Scientist: The target is the Mug135-like C-terminal domain-containing protein from Mycena albidolilacea: MCEKAIMELVGGPGAMPAWFQAWNANEFQPLKDAVDAIRIDLATFRAQFANGRCATGHQAPFEVVLFVSGDDPTGAPHNLTAIQNATDITLLSPAELTSYLMGYGLSAQGNPVVRTRRLARHIGYFGLLRI

The starting nanobody, numbered sequentially along its chain, is: QVQLQESGGGLVQPGGSLRLSCTASESLARFRSMGWYRQISGKERELVARIYYSNGSTDYSDSVKGRFTITRDNTKNTVYLQMNSLKRGDTAVYYCNAERGRFESDYDIWGQGTQVTVSS

A model of the two together, with the target as the first chain:
Amino acid sequence: MCEKAIMELVGGPGAMPAWFQAWNANEFQPLKDAVDAIRIDLATFRAQFANGRCATGHQAPFEVVLFVSGDDPTGAPHNLTAIQNATDITLLSPAELTSYLMGYGLSAQGNPVVRTRRLARHIGYFGLLRI
Amino acid sequence: QVQLQESGGGLVQPGGSLRLSCTASESLARFRSMGWYRQISGKERELVARIYYSNGSTDYSDSVKGRFTITRDNTKNTVYLQMNSLKRGDTAVYYCNAERGRFESDYDIWGQGTQVTVSS
Repeated sequence: MCEKAIMELVGGPGAMPAWFQAWNANEFQPLKDAVDAIRIDLATFRAQFANGRCATGHQAPFEVVLFVSGDDPTGAPHNLTAIQNATDITLLSPAELTSYLMGYGLSAQGNPVVRTRRLARHIGYFGLLRI
Repeated sequence: QVQLQESGGGLVQPGGSLRLSCTASESLARFRSMGWYRQISGKERELVARIYYSNGSTDYSDSVKGRFTITRDNTKNTVYLQMNSLKRGDTAVYYCNAERGRFESDYDIWGQGTQVTVSS
């Protein structure tokens, strides 16, 4: 049996059948997307919860809260300064503060006090900030 | 399901300009980066430009640096590619791409492609 005849039946090398493409788009990919979203949400909730129990973060450092994309803000390509305690939040440069807010899908608008508090609350810290 | 809708392609004379648009069906914050690839007939798809969501940094291929500019409008969930000083060698199908985050199971998302033709 010629390999060429088989390739014609299945639409050639590298081609996926239409039924598989439709199944992938309509069944598999939506399920995978939902599972991945849940994984990100769970990791985010766990970190936010842990950070809310750490007071200022000086006894145990804040855990990283993942960006909406699932990325670690301190890893490539973001390379942002880690937030390990409440003081770290207040010491972020305006550019890093914007990048954190953007990655969390939050507004970057407002004065520095508003922006810093928005970030702090998102990562799970609701205490006082010395701005 | 996340979808990318491209627009703005067409026919233009050498030296002319076009702006491509790519609108995502969800917030751009859900992506690590978005960008444009192109496929010149008979060649493999190649990177043209990419913008990273959190810090706005950009990457350009050497062949388009100084001529093409990638930007975004987060309120419209749209990324733009401004193409200036177009050359006949820029003729290709241009595809929008969105890269998701850290999980290796994540799939890049691709648009349908839009034809750009530079011809007199």

Colleague: Every structure and outcome here is predicted, and nothing rests on measured binding.

Scientist: What happens with Arg30→Tyr + Phe31→Ser + Gly101→Asn in the binder?

Colleague: In CDR1, Arg30 rests against the target's Val68 and Phe31 grazes its Ser69, while Gly101 in CDR3 brushes its Ser69 and Asp71. Predicted binding is weaker, so the starting design remains our reference. No reliable pose emerges, and the three effects cannot be separated.

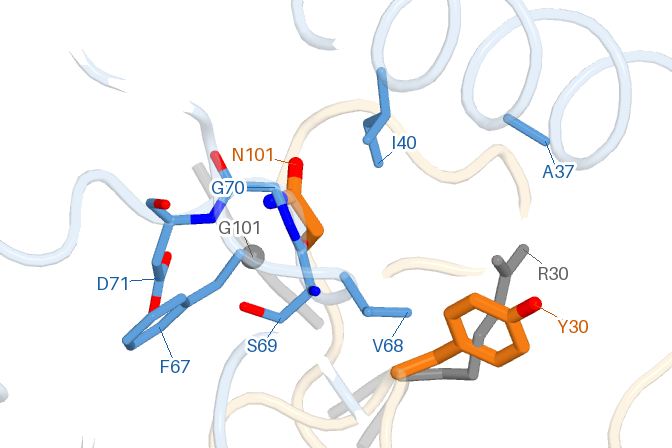
Arg30→Tyr and Gly101→Asn near target Val68, Ser69 and Asp71, with old side chains gray, new ones orange and target residues blue. These views use one predicted model apiece and draw its polar contacts as dashes; the text follows the consensus of the predictions, so the two can differ.

Scientist: How does Phe103→Leu + Tyr107→Arg fare?

Colleague: Both are in CDR3, where Phe103 lies against the target's helical Arg39 and Ile40, and Tyr107 against its Gln29. The pair is predicted to be advantageous and enters the reference. Leu103 contacts target Asp36 and Ile40, while Arg107 keeps the Gln29 contact and adds a hydrogen bond to it. That bond may help, though neither substitution is tested alone.

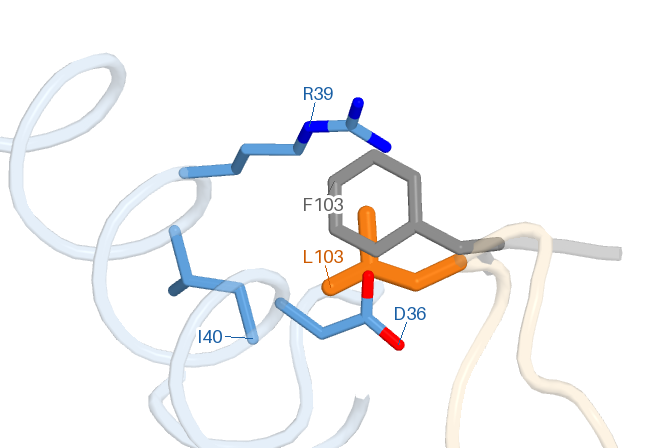
Phe103→Leu beside target Asp36, Arg39 and Ile40.

Scientist: What about Ser54→Arg + Arg100→Ser?

Colleague: Ser54 in CDR2 touches the target's Phe67, hydrogen-bonds to its His78 and makes a backbone hydrogen bond to its Ser99. Arg100 in CDR3 forms a salt bridge with target Asp33. The design is strongly disfavored by the calculation and is dropped. Its placement is uncertain, but crowding at 54 or losing the charge pair could be responsible.

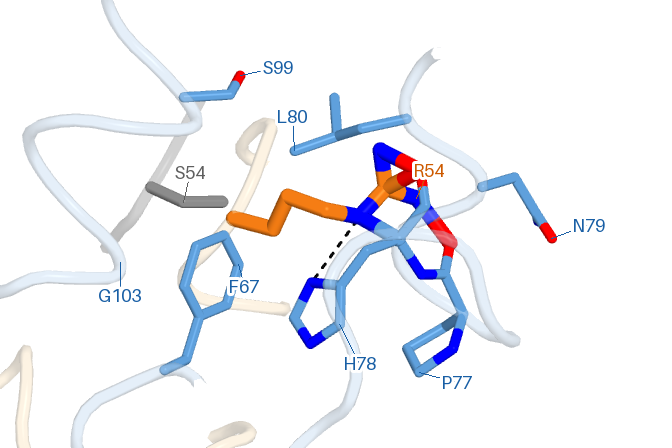
Ser54→Arg among target Phe67, His78 and Ser99.

Scientist: And Gly101→Thr on its own?

Colleague: Gly101 only skims the target's Ser69 and Asp71. Threonine is predicted to be very damaging, so glycine stays. The variant has no dependable pose. My inference is that this position needs glycine's small size or backbone freedom to approach the target loop, and branched threonine offers neither.

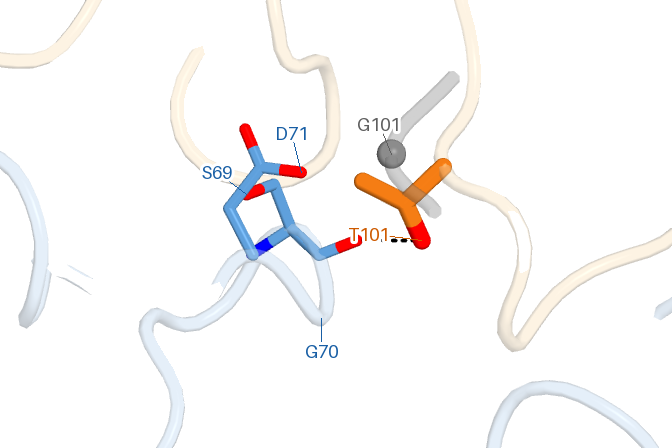
Gly101→Thr next to target Ser69, Gly70 and Asp71.

Scientist: What does Arg30→Gly do?

Colleague: It removes the CDR1 side chain that leans on target Val68. This is predicted to destabilize the complex, and the reference stands. The new contacts are unclear. Arginine's long aliphatic stem may cover the valine usefully, or glycine may leave the loop too flexible.

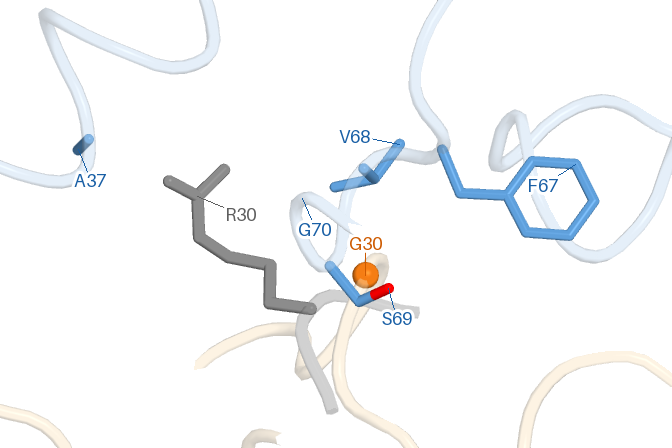
Arg30→Gly near target Phe67, Val68 and Ser69.

Scientist: How about Tyr53→Phe + Ser105→Leu?

Colleague: Tyr53 in CDR2 sits against the target's Met102, and Ser105 in CDR3 touches its Lys32 and hydrogen-bonds to its Asp36. Predicted binding is much weaker, so neither is kept. With no trustworthy pose, I can only suspect that leucine, which lacks a hydroxyl, suits those charged neighbors poorly. Removing the tyrosine hydroxyl could also matter.

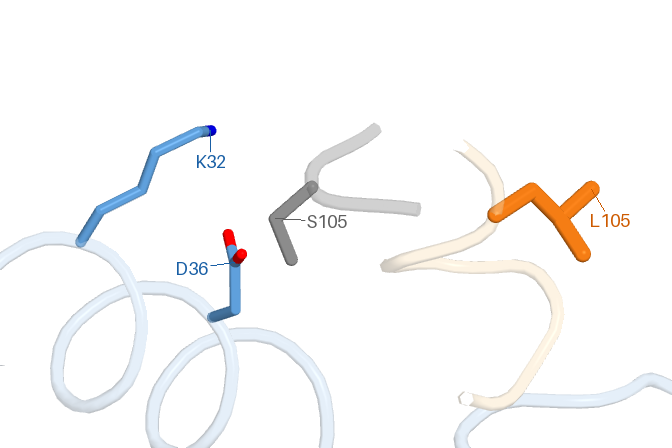
Ser105→Leu beside target Lys32 and Asp36.

Scientist: What comes of Arg30→Val + Tyr52→Glu?

Colleague: Arg30 contacts target Val68, and Tyr52 in CDR2 lies against target Pro77. The pair is predicted to destabilize the complex greatly and is discarded. The binder cannot be placed with confidence. Aromatic rings pair well with proline, so glutamate may be a poor replacement, but its share of the loss is unknown.

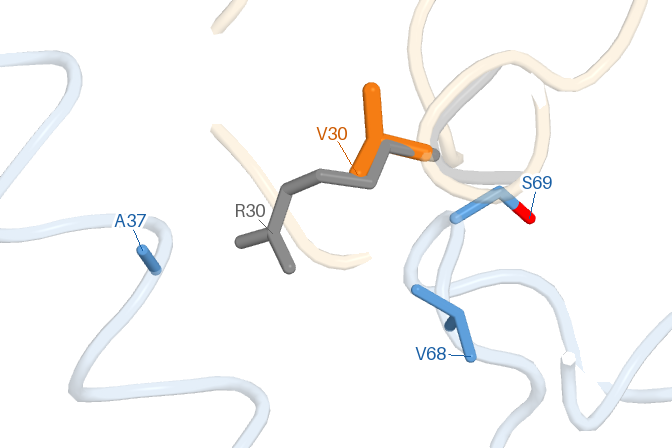
Arg30→Val near target Ala37, Val68 and Ser69.

Scientist: And Ala29→Val + Asp106→Ser?

Colleague: Ala29 in CDR1 touches target Val68, while Asp106 in CDR3 has no steady partner in the reference. This design is favored by the calculation and becomes the reference. Val29 contacts Val68, binder Arg30 loses its contact there, and Ser106 grazes target Lys32 and Asp36. The gain could reflect more hydrophobic surface at 29, or less negative charge near Asp36, which Asp106 approaches in the starting design.

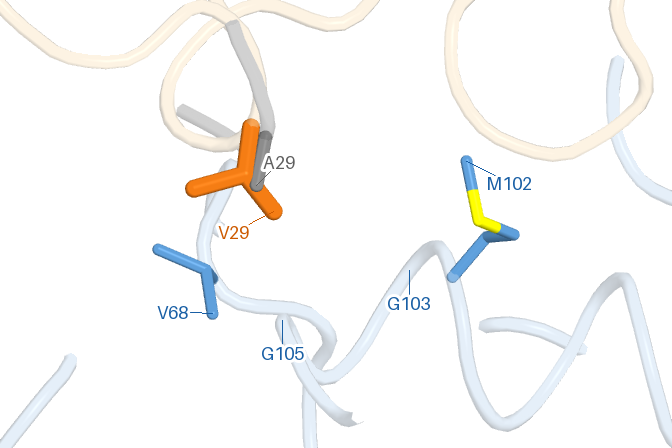
Ala29→Val with target Val68, Met102 and Gly105.

Scientist: What is the effect of Arg32→Leu?

Colleague: Arg32 in CDR1 forms a salt bridge with the target's Asp71 and lies against both that residue and its Pro77. Leucine is predicted to be severely damaging, so arginine stays. No clear binding geometry emerges. Leucine offers hydrophobic contact but no charge, which suggests that the salt bridge matters.

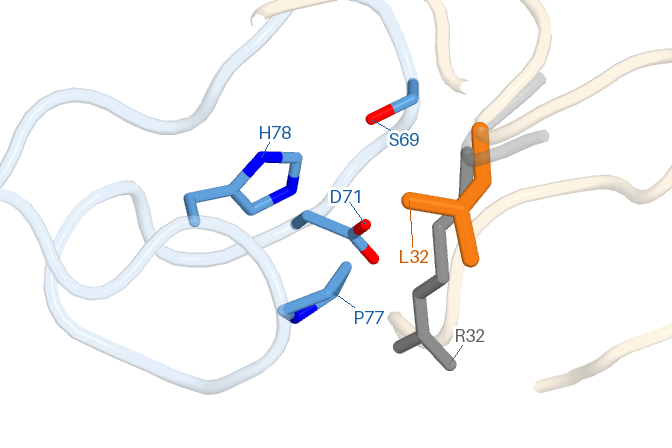
Arg32→Leu beside target Asp71 and Pro77.

Scientist: What about Gly101→Lys + Leu103→Phe?

Colleague: Gly101 now shares a backbone-to-backbone hydrogen bond with target Ser69, and Leu103 rests on target Ile40. Predicted binding is far weaker, leaving the reference unchanged. The pose is too uncertain to read. Lysine may not fit where the backbones meet, consistent with the threonine result, though this pair does not isolate it.

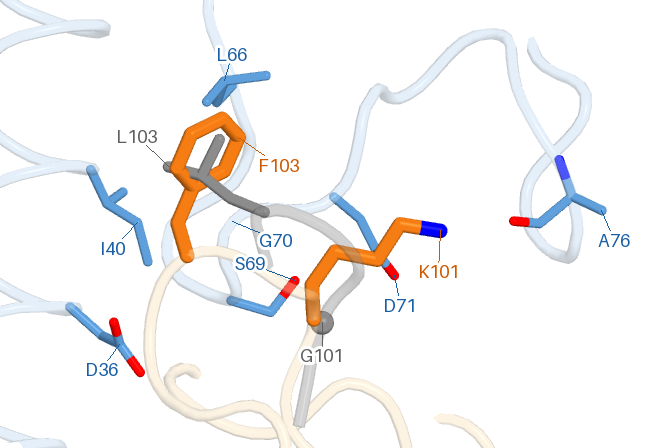
Leu103→Phe and Gly101→Lys near target Ile40, Leu66 and Ser69.

Scientist: How does Glu104→Tyr turn out?

Colleague: Glu104 in CDR3 makes only glancing contact with target Asp36. Tyrosine is predicted to stabilize the complex and joins the reference. It lies along the target helix against Asp36, Ala37 and Ile40. The likely benefit is that a broad ring covers this partly nonpolar surface, while a negative charge disappears from beside the aspartate.

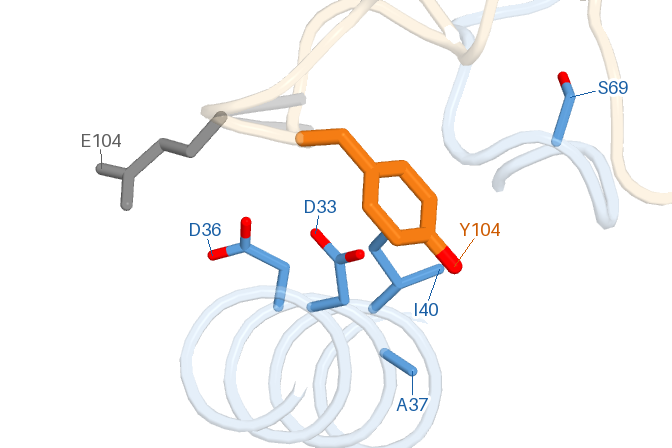
Glu104→Tyr with target Asp36, Ala37 and Ile40.

Scientist: And Ser54→Asp?

Colleague: Ser54 touches the target's Phe67 and hydrogen-bonds to its His78. Aspartate is predicted to be tolerated, with essentially no change, so the reference keeps serine. Asp54 preserves both interactions and also rests against target His78 and Ser99. Either small polar residue apparently serves, and the added contact brings no evident gain.

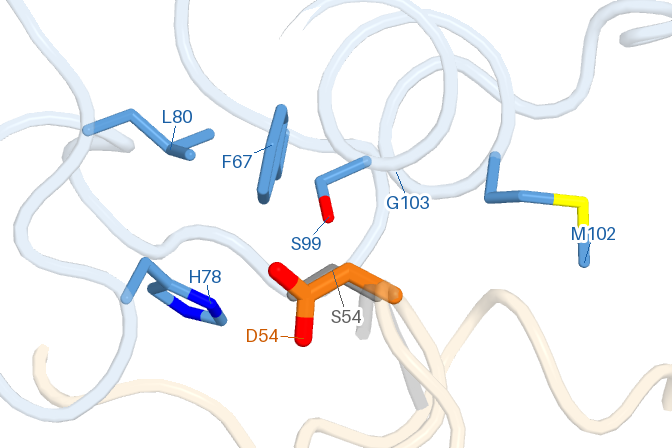
Ser54→Asp among target Phe67, His78 and Ser99.

Scientist: What happens with Met34→Leu + Leu103→Phe + Ser105→Thr?

Colleague: Met34 in CDR1 has no steady target contact. Leu103 touches target Ile40 and Leu66, and Ser105 hydrogen-bonds to target Asp36 through both backbone and side chain. Predicted binding is stronger, and all three pass into the reference.

Leu34 also lacks a steady contact. Phe103 lies against target Ile40, Leu66 and Gly70, and its backbone hydrogen-bonds to target Arg39 and the Gly70 backbone. Thr105 keeps serine's bonds and presses against Asp36. Elsewhere, binder Arg102 gains a backbone bond with Gly70 and Tyr104 reaches target Asp33 and Ser69, while Ser54 leaves target Phe67. CDR3 seems to seat more closely, though no single substitution can take the credit. Phenylalanine's presence here also points to lysine as the problem in Gly101→Lys + Leu103→Phe.

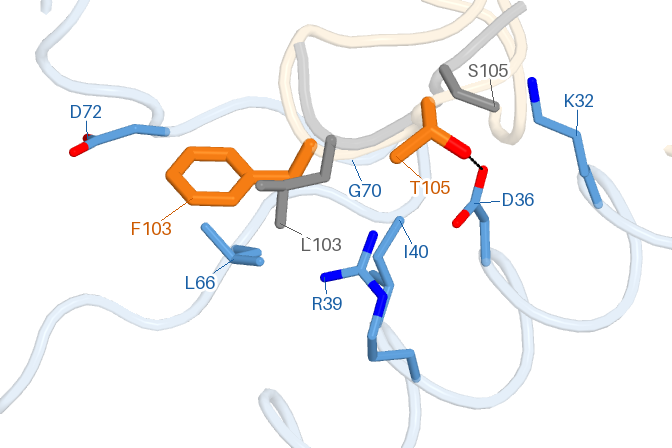
Leu103→Phe and Ser105→Thr near target Asp36, Arg39, Ile40, Leu66 and Gly70.

Scientist: How about Arg30→Met + Arg32→Gly + Tyr53→Phe?

Colleague: Arg30 is back against the target's Val68, Arg32 pairs with its Asp71 and touches its Pro77, and Tyr53 meets its Met102. The design is heavily disfavored by the calculation and is set aside. Met30 and Phe53 keep their predecessors' contacts, but Gly32 merely brushes target Ser69 and Asp71. Binder Arg100 also loses its salt bridge to target Asp33, and Arg102 its backbone bonds to target Gly70 and Asp71. Given the Arg32→Leu result, removing that arginine is the likeliest cause, perhaps unsettling CDR3 too.

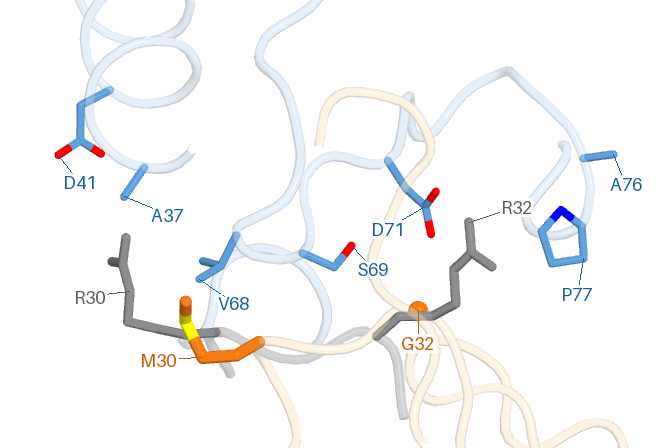
Arg32→Gly and Arg30→Met near target Val68, Asp71 and Pro77.

Scientist: What does Tyr53→Asn + Ser54→Tyr + Gly101→Ala give?

Colleague: Tyr53 contacts the target's Met102, Ser54 hydrogen-bonds to its His78, and Gly101 pairs with its Ser69 backbone. The combination is predicted to be highly damaging and is not kept. No convincing pose is available to explain it. Less cover for the methionine, bulk at 54 or even a methyl group at 101 could each contribute.

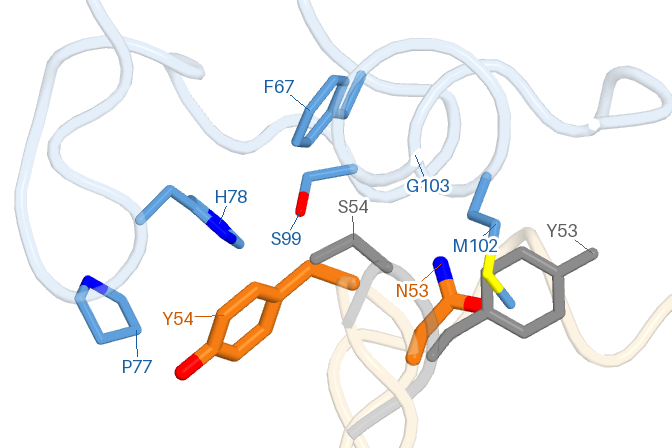
Ser54→Tyr and Tyr53→Asn among target Phe67, His78 and Met102.

Scientist: And Phe103→Trp + Tyr104→Gln?

Colleague: Phe103 sits against target Ile40, Leu66 and Gly70. Tyr104 spans the target's helix at Asp33, Asp36, Ala37 and Ile40 and its loop at Ser69 and Gly70. Predicted binding is weaker, so the reference holds.

Trp103 keeps phenylalanine's contacts and adds target Ala43, whereas Gln104 only touches Asp36 and hydrogen-bonds to the Ser69 backbone. Binder Ser54, Thr105 and Ser106 gain contacts, but Gly101 and Arg102 lose their backbone pairing with the target loop, and Thr105 no longer presses on Asp36. Losing the tyrosine ring, or accommodating tryptophan, may shift CDR3 enough to outweigh the gains.

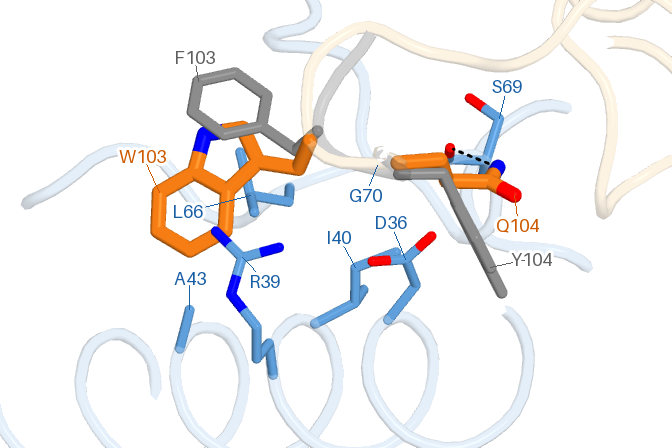
Phe103→Trp and Tyr104→Gln with target Asp36, Ile40, Ala43 and Ser69.

Scientist: What about Tyr104→Asp + Thr105→Ser?

Colleague: Tyr104 bridges the target's helix and loop, and Thr105 both touches and hydrogen-bonds to its Asp36. The pair is predicted to destabilize the complex severely and is rejected. Asp104 puts a negative charge near Asp36, Ser105 touches only target Lys32, and binder residues 101 to 103 lose their backbone pairing with target Ser69 and Gly70. Repulsion and the missing ring are plausible causes, since serine at 105 bonds to Asp36 in earlier references.

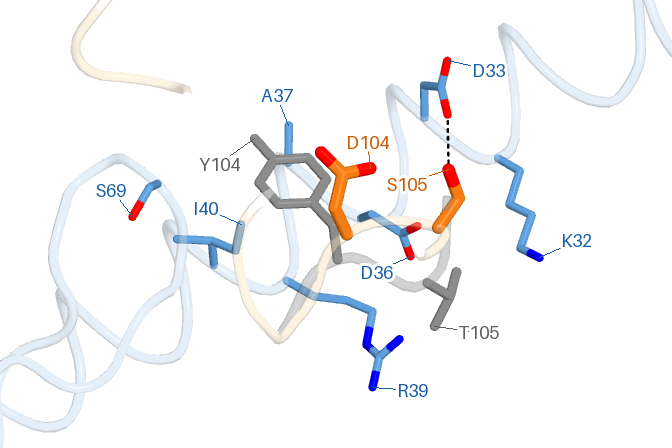
Tyr104→Asp and Thr105→Ser near target Lys32, Asp36 and Ile40.

Scientist: Which design is best overall?

Colleague: It carries Ala29→Val + Met34→Leu + Glu104→Tyr + Ser105→Thr + Asp106→Ser + Tyr107→Arg, with position 103 back at phenylalanine. Its predicted binding is far stronger than the starting design's, and its interface is modelled with confidence.

Its sequence is: QVQLQESGGGLVQPGGSLRLSCTASESLVRFRSLGWYRQISGKERELVARIYYSNGSTDYSDSVKGRFTITRDNTKNTVYLQMNSLKRGDTAVYYCNAERGRFYTSRDIWGQGTQVTVSS

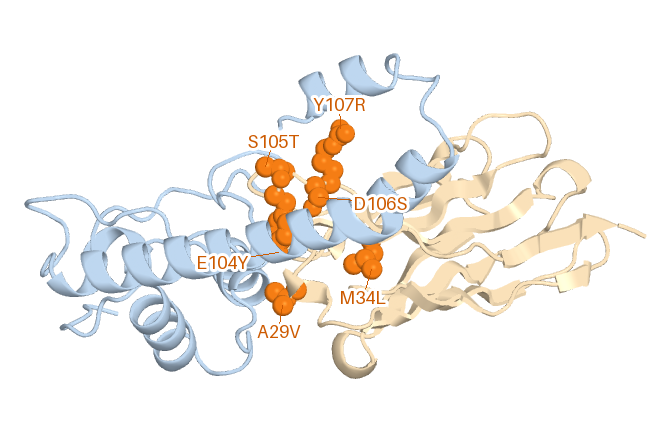
The whole final complex, with the target pale blue, the binder pale orange and side chains that differ from the start as orange spheres.

Scientist: So what does this target want from a binder?

Colleague: The predictions favor a CDR3 that pairs its backbone with the target's Ser69 and Gly70 while covering the helix around Asp36 and Ile40. In the binder, that means glycine at 101, a hydrophobic residue such as phenylalanine at 103, tyrosine at 104, and a small hydroxyl side chain at 105. Arg32 and Arg100 supply positive charges for target Asp71 and Asp33, with the clearer evidence for Arg32.

Around that core, they favor Val29 and Arg30 against target Val68, aromatic rings at binder positions 52 and 53 for target Pro77 and Met102, and a small polar residue at 54 for target His78. They argue against adding a side chain at 101, removing either salt-bridging arginine, putting glycine at 30 or placing an acid at 104. Bulky residues at 54 and 105 also look unfavorable, though that evidence comes only from combined substitutions.